Client: The site on indole-3-glycerol phosphate synthase from Nocardioides sp. is mostly helical, with small alanines lying among charged aspartates and arginines. How does a nanobody cover those nonpolar patches while satisfying the charges beside them?

The target is: MSVLDDIVAGVRLDLAERESATSLADLRAALADVDPPRDPMPHFRAAGSSVIAEVKRRSPSKGDLATIPDPAELARSYAAGGAAAISVLTEQRRFGGSLADLRAVRAAVDTPILRKDFIVSSYQVVEARAAGADLVLLIVAALDDDDLRRLHDEARELGLTALVEVHDEPETERAVALGAELVGVNARNLKTLAIHDDTFGRLAPLVPDDRVKVAESGIFGPDDVARFVREGARAVLVGEALVKDGDPEGAVRRMTGVES

The starting nanobody is: QVQLVESGGGMVQPGGSLRLSCAASGFHIVIYGMSWVRRAPGKGPEWVSYIKPFSANTDYADSVKGRFTISRDNAKNTLYLQMNSLKPEDTALYYCARVKYEYDPTDFDIWGQGTQVTVSS

Structure prediction before any mutation:
């Protein structure tokens, strides 16, 4: 049983509890009073790199990463640095995230927000929209083709942008066949937690040039961003490297607008 | 237009009960944290109770724990405060308020006009 399978099992347990407290019908009714999602794609298509700046308290591979007493303050720093989107972990058990973090970030900034979670049901897609997310993560490794297509179509119907994450050639072929506009290549295998530095370079050529490619791990500084841009990335998703030196605004700024 | 309208206040004897309502318009109460706040004569605002967005999780000031229950009806877009075992000390103008930032549950951006609760013999 992989780390990914364990995470998804916990997500399904937590999901069942949330569904018992707030029905899908209640969430759908609330959508009438939620602003339309912001479209992040123009930012990603602009010249130079875009940064998806991540709010993450911990990870399965590294444990506790950062104390974030005020996710709104961190998000404001990311926005001030020019982040094209802010990624908010909402998975509770392994990442210490929450929808409360996402809502706090939404209240603090106008920047597009990615719900970074393990989406396996329609409830979670509607829930992301209702909480004020503009993007959702769909992990190809966690979904069969029927579910991937259904969730991708539902996200689009709600005006959300789906970041479709792949980590190998078969998953990349599935994302391309799906018609994904925003494809994230994750150098870390979520089944084994291993990082393979060559993953982006290997998979990016399999994605048509009219799609936006995101490098999702292995970014430690502007030199890495420049390398991924040379390999075809328009955006990078960055977490730890943005906060390690106490200047998240400056760190985002240094990774934005990077050209090969 | 975002608006909160409280109702259900009145006069009640000690030990009695009242149910306050707060009708919301211009937003859905499920997507925000919602609080009851009260202002006794000559005093500043006192937070009373809170209900989390998207959940049934609640919190209460120590002075009302076990006696007051916050709830909401999502279909009616209405927040409630059930007040039991009322004491003269509960006499106040009661407001519902929308929480702007969940990590500071006293940071409210929208308030109603309030409804008066008077507990006396």
């Amino acid at each position: 049983m992989s780390v990914l399978d364990d995470i998804v099992a916990g997500v399904r347990l937590d999901l069942a509890e949330r569904e018992s407290a707030t029905s899908l019908a209640d969430l759908r009714a609330a959508l009438a009073d939620v602003d339309p999602p912001r479209d992040p794609m123009p930012h990603f298509r602009a010249a130079g790199s875009s940064v998806i700046a991540e709010v993450k308290r911990r990870s399965p591979s590294k444990g506790d990463l950062a104390t974030i007493p005020d996710p709104a303050e961190l998000a404001r720093s990311y926005a001030a640095g020019g982040a094209a989107a802010i990624s908010v972990l909402t998975e509770q058990r392994r990442f210490g995230g929450s929808l409360a973090d996402l809502r706090a970030v939404r209240a603090a900034v106008d920047t597009p927000i990615l719900r970074k979670d393990f989406i396996v049901s329609s409830y979670q897609v509607v829930e992301a929209r209702a909480a004020g997310a503009d993007l959702v993560l769909l992990i190809v490794a966690a979904l069969d083709d029927d579910d991937l297509r259904r969730l991708h179509d539902e996200a689009r119907e709600l005006g959300l942008t789906a970041l479709v994450e792949v980590h190998d050639e078969p998953e990349t072929e599935r994302a391309v066949a799906l018609g994904a506009e925003l494809v994230g290549v994750n150098a870390r295998n979520l089944k084994t937690l291993a990082i393979h530095d060559d993953t982006f370079g290997r998979l990016a050529p399999l994605v048509p040039d009219d799609r936006v490619k995101v490098a999702e791990s292995g970014i430690f500084g502007p030199d890495d961003v420049a390398r991924f841009v040379r390999e075809g990335a328009r955006a990078v998703l960055v977490g730890e490297a943005l906060v390690k030196d106490g200047d998240p605004e400056g760190a985002v700024r240094r990774m934005t607008g990077v050209e090969s | 237009q975002v608006q909160l309208v409280e109702s259900g206040g009145g006069m009640v004897q000690p030990g009695g009960s009242l149910r306050l309502s707060c009708a919301a318009s211009g937003f859905h109460i499920v997507i925000y944290g919602m609080s009851w706040v009260r202002r006794a004569p000559g005093k500043g605002p006192e937070w009373v109770s809170y209900i989390k967005p998207f959940s049934a999780n609640t919190d209460y000031a120590d002075s009302v724990k076990g006696r007051f229950t916050i709830s909401r009806d999502n279909a009616k877009n209405t927040l409630y405060l059930q007040m039991n075992s009322l004491k003269p000390e509960d006499t106040a103008l009661y407001y519902c308020a929308r929480v702007k930032y969940e990590y500071d549950p006293t940071d409210f951006d929208i308030w109603g006009q309030g409804t008066q609760v008077t507990v006396s013999s």

Consultant: It needs side chains that pack closely, with polar partners for any charges they cover. Every structure and outcome here is a computed prediction rather than a measurement. Numbering runs sequentially along each chain, not by an antibody scheme, and each mutant is compared with the parent sequence, meaning the best design so far.

Client: Take binder Lys100 to Ile with Tyr101 to Arg, both in CDR3.

Consultant: Lys100 grazes target Ala107, while Tyr101 hydrogen-bonds to target Asp70 and rests against Ala72 and Ala104. This mutant ranks lower, and the prediction cannot place it reliably. Arginine could in principle pair with the aspartate, but it may cover the alanines less well than a ring does. Either change could be responsible.

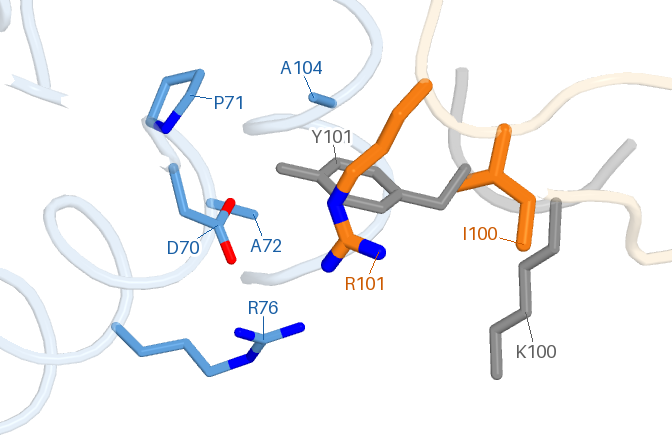
Binder Tyr101 to Arg and Lys100 to Ile are shown near target Asp70, Ala72 and Ala104, with old side chains gray, new ones orange and target residues blue. Here and below, any dashes link polar atoms that lie close in one sampled model; the text goes by what most predictions agree on, which may be fewer bonds.

Client: What about Asn57 to Asp, in the binder's CDR2?

Consultant: Asn57 has no stable contact with the target. The mutant comes out ahead in the prediction and becomes the parent sequence. Asp57 has no stable contact either, so the contacts do not explain the gain.

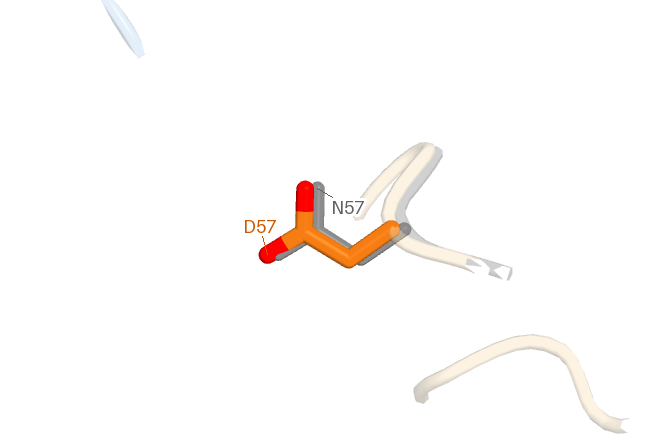
Binder Asn57 to Asp is shown with no target residue near enough to draw.

Client: And binder Lys100 to Val alone?

Consultant: The lysine only brushes target Ala107. With valine, the nanobody is predicted to bind far more weakly, and no dependable binding arrangement emerges. So slight a contact hardly accounts for that; perhaps a side chain branching next to the backbone alters the shape of CDR3.

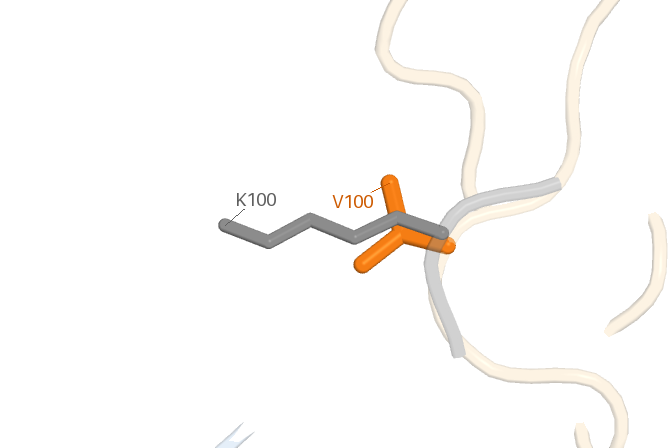
Binder Lys100 to Val is laid onto the earlier design's pose, with no target residue close enough to show.

Client: How does binder Ser55 to Gly fare?

Consultant: This CDR2 serine lightly touches target Ala21 and Thr22. The ranking is essentially unchanged, so the parent sequence stays. Glycine keeps both light contacts, suggesting that the serine hydroxyl contributes little.

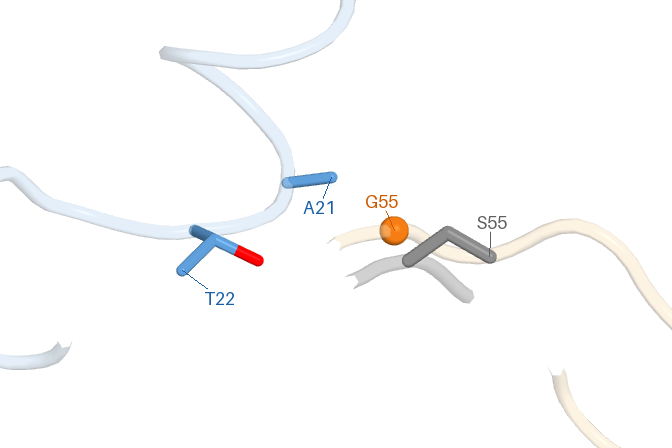
Binder Ser55 to Gly appears beside target Ala21 and Thr22.

Client: Suppose binder Val99 goes to Ala.

Consultant: Val99, in CDR3, makes no lasting contact with the target. The predicted effect is strongly negative, and the mutant's placement is uncertain. Target contacts offer no explanation, though the valine may support the loop from within the nanobody.

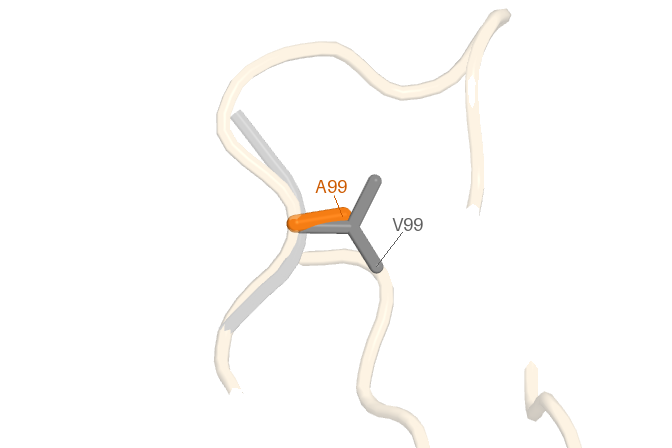
Binder Val99 to Ala is overlaid on the earlier pose, with no target residue within drawing range.

Client: What happens with binder Lys100 to Pro?

Consultant: Again, the lysine just reaches target Ala107. This mutant ranks far worse and yields no trustworthy complex. Proline restricts the backbone and removes its amide hydrogen. Taken with the valine result, that suggests this position matters through loop conformation.

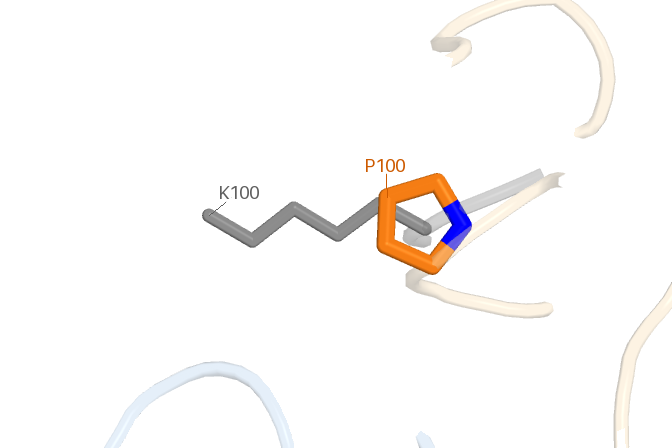
Binder Lys100 to Pro is placed on the earlier pose, with no target residue near enough to include.

Client: And binder Ser55 to Leu?

Consultant: The serine skims target Ala21 and Thr22. Leucine ranks about level with the parent sequence and is not kept. It does pack against target Glu17 and Arg18, so extra contact need not bring a predicted gain. The position seems tolerant of both small and bulky residues.

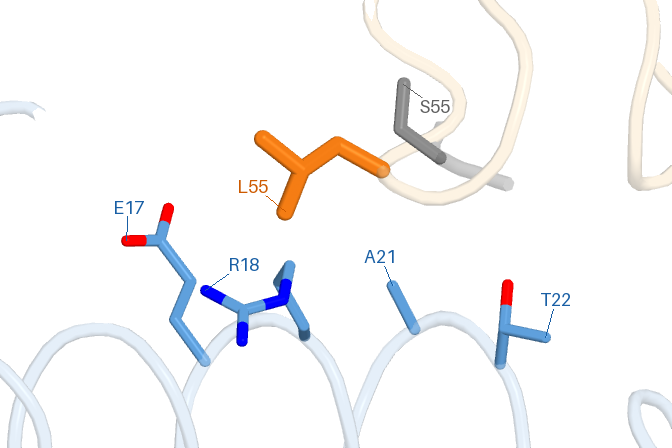
Binder Ser55 to Leu is shown with target Glu17, Arg18, Ala21 and Thr22.

Client: What of binder Phe54 to His together with Tyr103 to Lys?

Consultant: Phe54, in CDR2, lies against target Leu27, Arg103 and Ala130 and makes a backbone hydrogen bond to target Thr22. Binder Tyr103, in CDR3, covers target Pro71, Ala100, Asp101 and Ala104, hydrogen-bonding to target Ser98 and to both the side chain and backbone of Asp101. The pair comes out far behind in the prediction, with no reliable placement. Both changes put more polar groups against partly nonpolar surfaces, a plausible cost, but their shares cannot be separated.

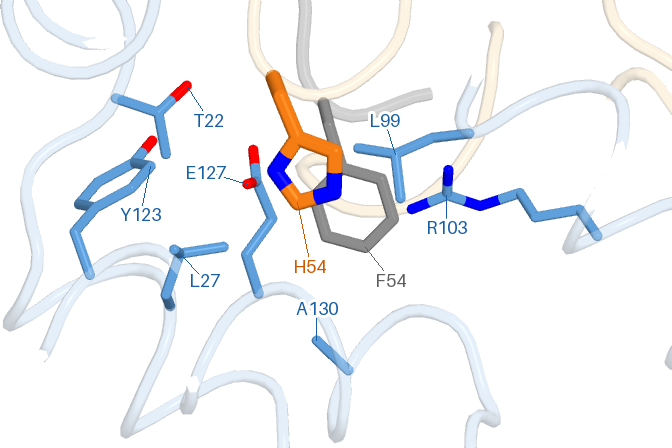
Binder Phe54 to His is shown among target Thr22, Leu27, Arg103 and Ala130.

Client: How about binder Tyr103 to Met by itself?

Consultant: The tyrosine has that same packing, plus its hydrogen bonds to target Ser98 and Asp101. Predicted binding is weaker, and the model is too uncertain to assign new contacts. Methionine is nonpolar but has neither a flat ring nor a hydroxyl, so hydrophobicity alone probably does not satisfy this patch.

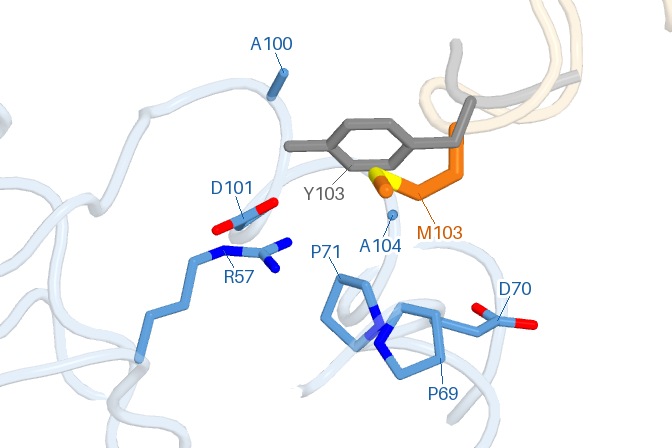
Binder Tyr103 to Met is drawn with target Pro71, Ala100, Asp101 and Ala104.

Client: And binder Phe54 to Asp?

Consultant: The ring contacts target Leu27, Arg103 and Ala130. This mutant ranks much lower and has no convincing docked position. Although aspartate might pair with the arginine, stripping water from a carboxylate beside leucine and alanine is likely to be costly.

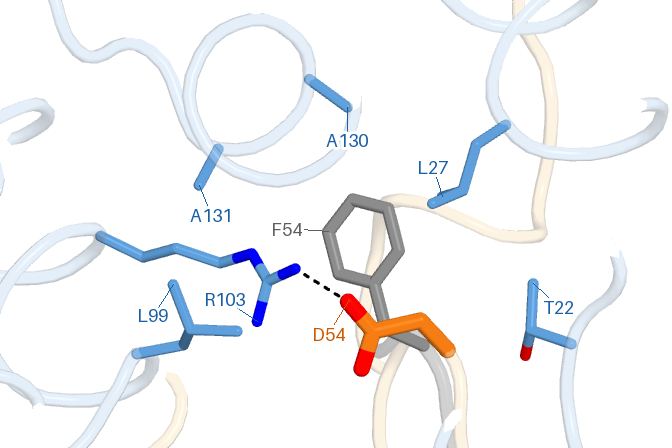
Binder Phe54 to Asp is shown near target Leu27, Leu99, Arg103 and Ala130.

Client: What if binder Ser55 to Leu is combined with Lys100 to Pro?

Consultant: The old contacts are faint: Ser55 with target Ala21 and Thr22, and Lys100 with target Ala107. The combination ranks worse, and its binding geometry is unresolved. The drop is smaller than with proline alone, for no reason the contacts reveal. Since leucine alone is neutral, proline is the likely cause.

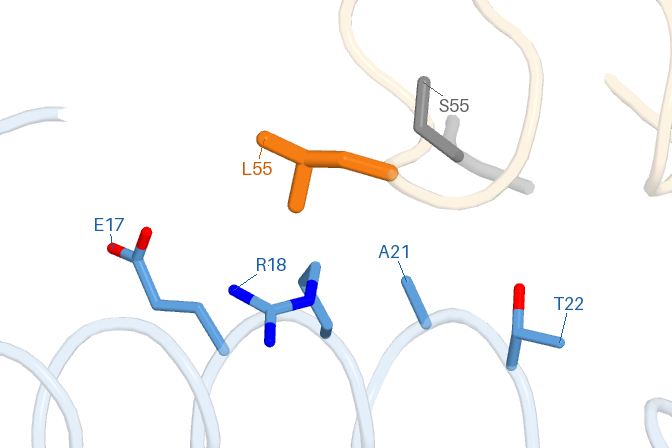
Binder Ser55 to Leu appears alongside target Glu17, Arg18, Ala21 and Thr22.

Client: Consider binder Tyr101 to Arg with Tyr103 to Thr.

Consultant: Tyr101 hydrogen-bonds to target Asp70 and lies against it, Ala72 and Ala104, while binder Tyr103 occupies the neighbouring patch around target Asp101. The predicted effect is large and negative, leaving no credible pose to inspect. Losing both rings probably removes much of the CDR3 binding surface, though neither change is isolated here.

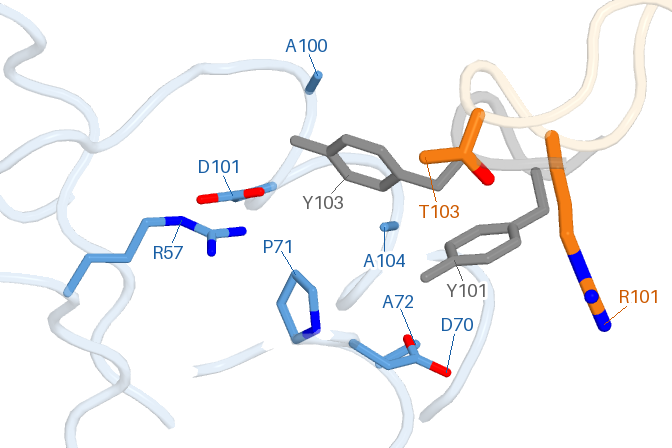
Binder Tyr101 to Arg and Tyr103 to Thr are shown with target Asp70, Pro71, Ala72, Asp101 and Ala104.

Client: What about binder Gly26 to Arg with Lys52 to Ala?

Consultant: Gly26, in CDR1, grazes target Asp33, and Lys52, in CDR2, has no consistent target contact. The mutant ranks higher, so both changes join Asp57 in the parent sequence. Neither new residue holds a target contact. Elsewhere, binder Ile31 gains packing against target Ala30 and a backbone hydrogen bond to target Arg103, and binder Phe54 reaches target Leu99. The loops may settle differently, but neither change can be credited alone.

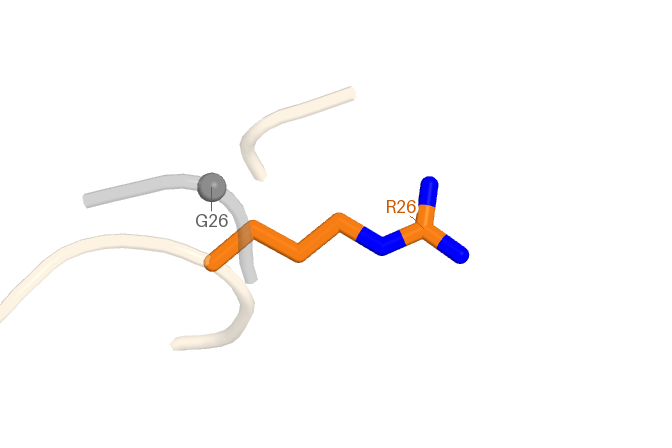
Binder Gly26 to Arg is shown without target residues, none being close enough to draw.

Client: And binder Gly33 to Trp?

Consultant: This CDR1 glycine has no regular partner on the target. The mutant falls behind in the prediction. Tryptophan only brushes target Ala100, while CDR3 loses packing: binder Tyr101 against target Asp70, binder Glu102 against target Ala100, and binder Tyr103 against target Asp101. The large ring seems to nudge that loop out of position.

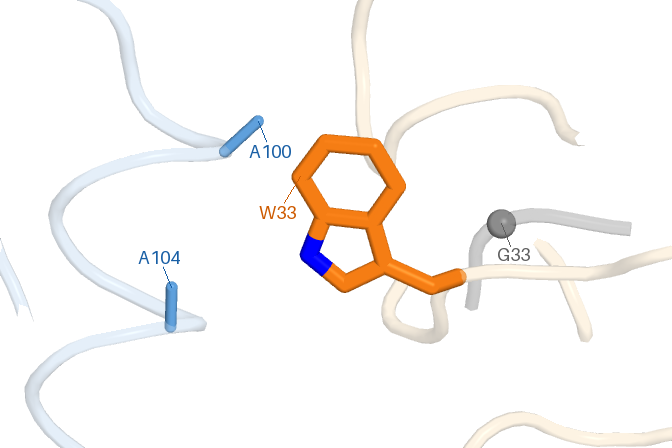
Binder Gly33 to Trp is drawn near target Ala100 and Ala104.

Client: How do binder Val30 to Ser and Phe54 to Met do together?

Consultant: Val30, in CDR1, rests on target Thr22, and Phe54 now contacts target Leu27, Leu99, Arg103, Ala130 and Ala131. The mutant is predicted to bind much more weakly and cannot be positioned with confidence. Serine may give up useful nonpolar contact, flexible methionine may fit poorly, or both.

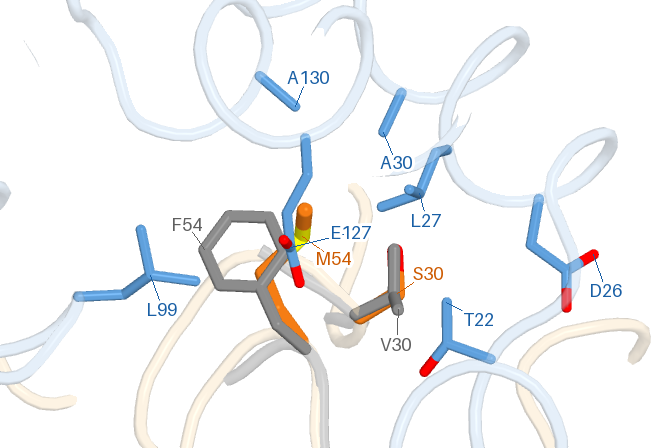
Binder Val30 to Ser and Phe54 to Met are laid onto the earlier pose near target Thr22, Asp26, Leu27 and Ala130.

Client: And binder Phe54 to Val?

Consultant: The ring sits in that same patch, around target Leu27, Leu99 and Ala130. This mutant ranks far better and becomes the parent sequence. Val54 packs against target Thr22 and makes a backbone hydrogen bond to it, as Phe54 does in earlier designs. The ring's packing contacts are gone, as is the backbone bond from binder Ile31 to target Arg103, so contacts alone do not explain so large a gain. A compact nonpolar residue may seat CDR2 more comfortably, without the charge of aspartate or the longer reach of phenylalanine, histidine and methionine.

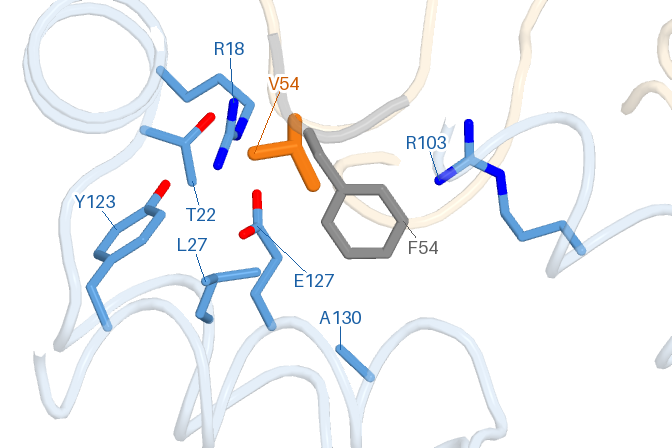
Binder Phe54 to Val is shown among target Thr22, Leu27, Arg103 and Ala130.

Client: Which design is best overall?

Consultant: The one carrying Gly26 to Arg, Lys52 to Ala, Phe54 to Val and Asn57 to Asp. It ranks far higher than the start, with moderate confidence in its predicted interface.

Its sequence is: QVQLVESGGGMVQPGGSLRLSCAASRFHIVIYGMSWVRRAPGKGPEWVSYIAPVSADTDYADSVKGRFTISRDNAKNTLYLQMNSLKPEDTALYYCARVKYEYDPTDFDIWGQGTQVTVSS

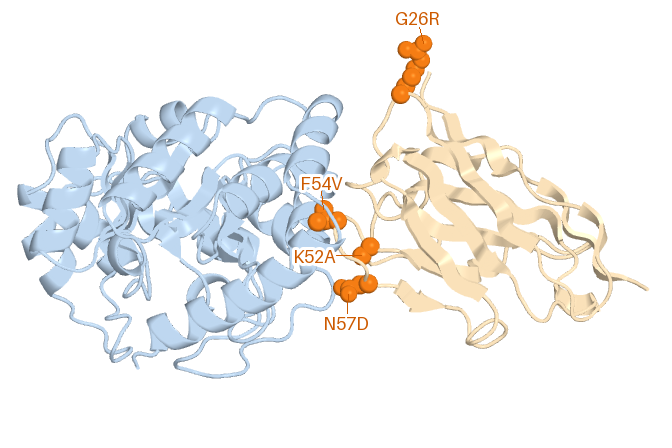
The whole final complex is shown with the target pale blue, the binder pale orange and side chains that differ from the start as orange spheres.

Client: So what does this target want from a binder?

Consultant: The predictions favor CDR3 tyrosines at 101 and 103, which cover target alanines while hydrogen-bonding to target Asp70, Ser98 and Asp101. Between them, binder Glu102 forms a salt bridge with target Arg103. In CDR2 they favor compact, nonpolar Val54 against target Thr22, beside binder Pro53 on target Arg103. Binder His28 and Ile31 meet target Ala30 and Asp33, while binder Val30 and framework Asn74 also engage target Thr22. Binder positions 28, 31, 53, 74 and 102 are never varied, so their roles rest on modelled contacts alone.

Away from the main contacts, the predictions favor binder Asp57, the Arg26 and Ala52 pair, and keeping Val99 and Lys100, while position 55 accepts serine, glycine or leucine. They disfavor replacing the CDR3 contact tyrosines, aspartate at 54, tryptophan at 33, alanine at 99, and valine or proline at 100.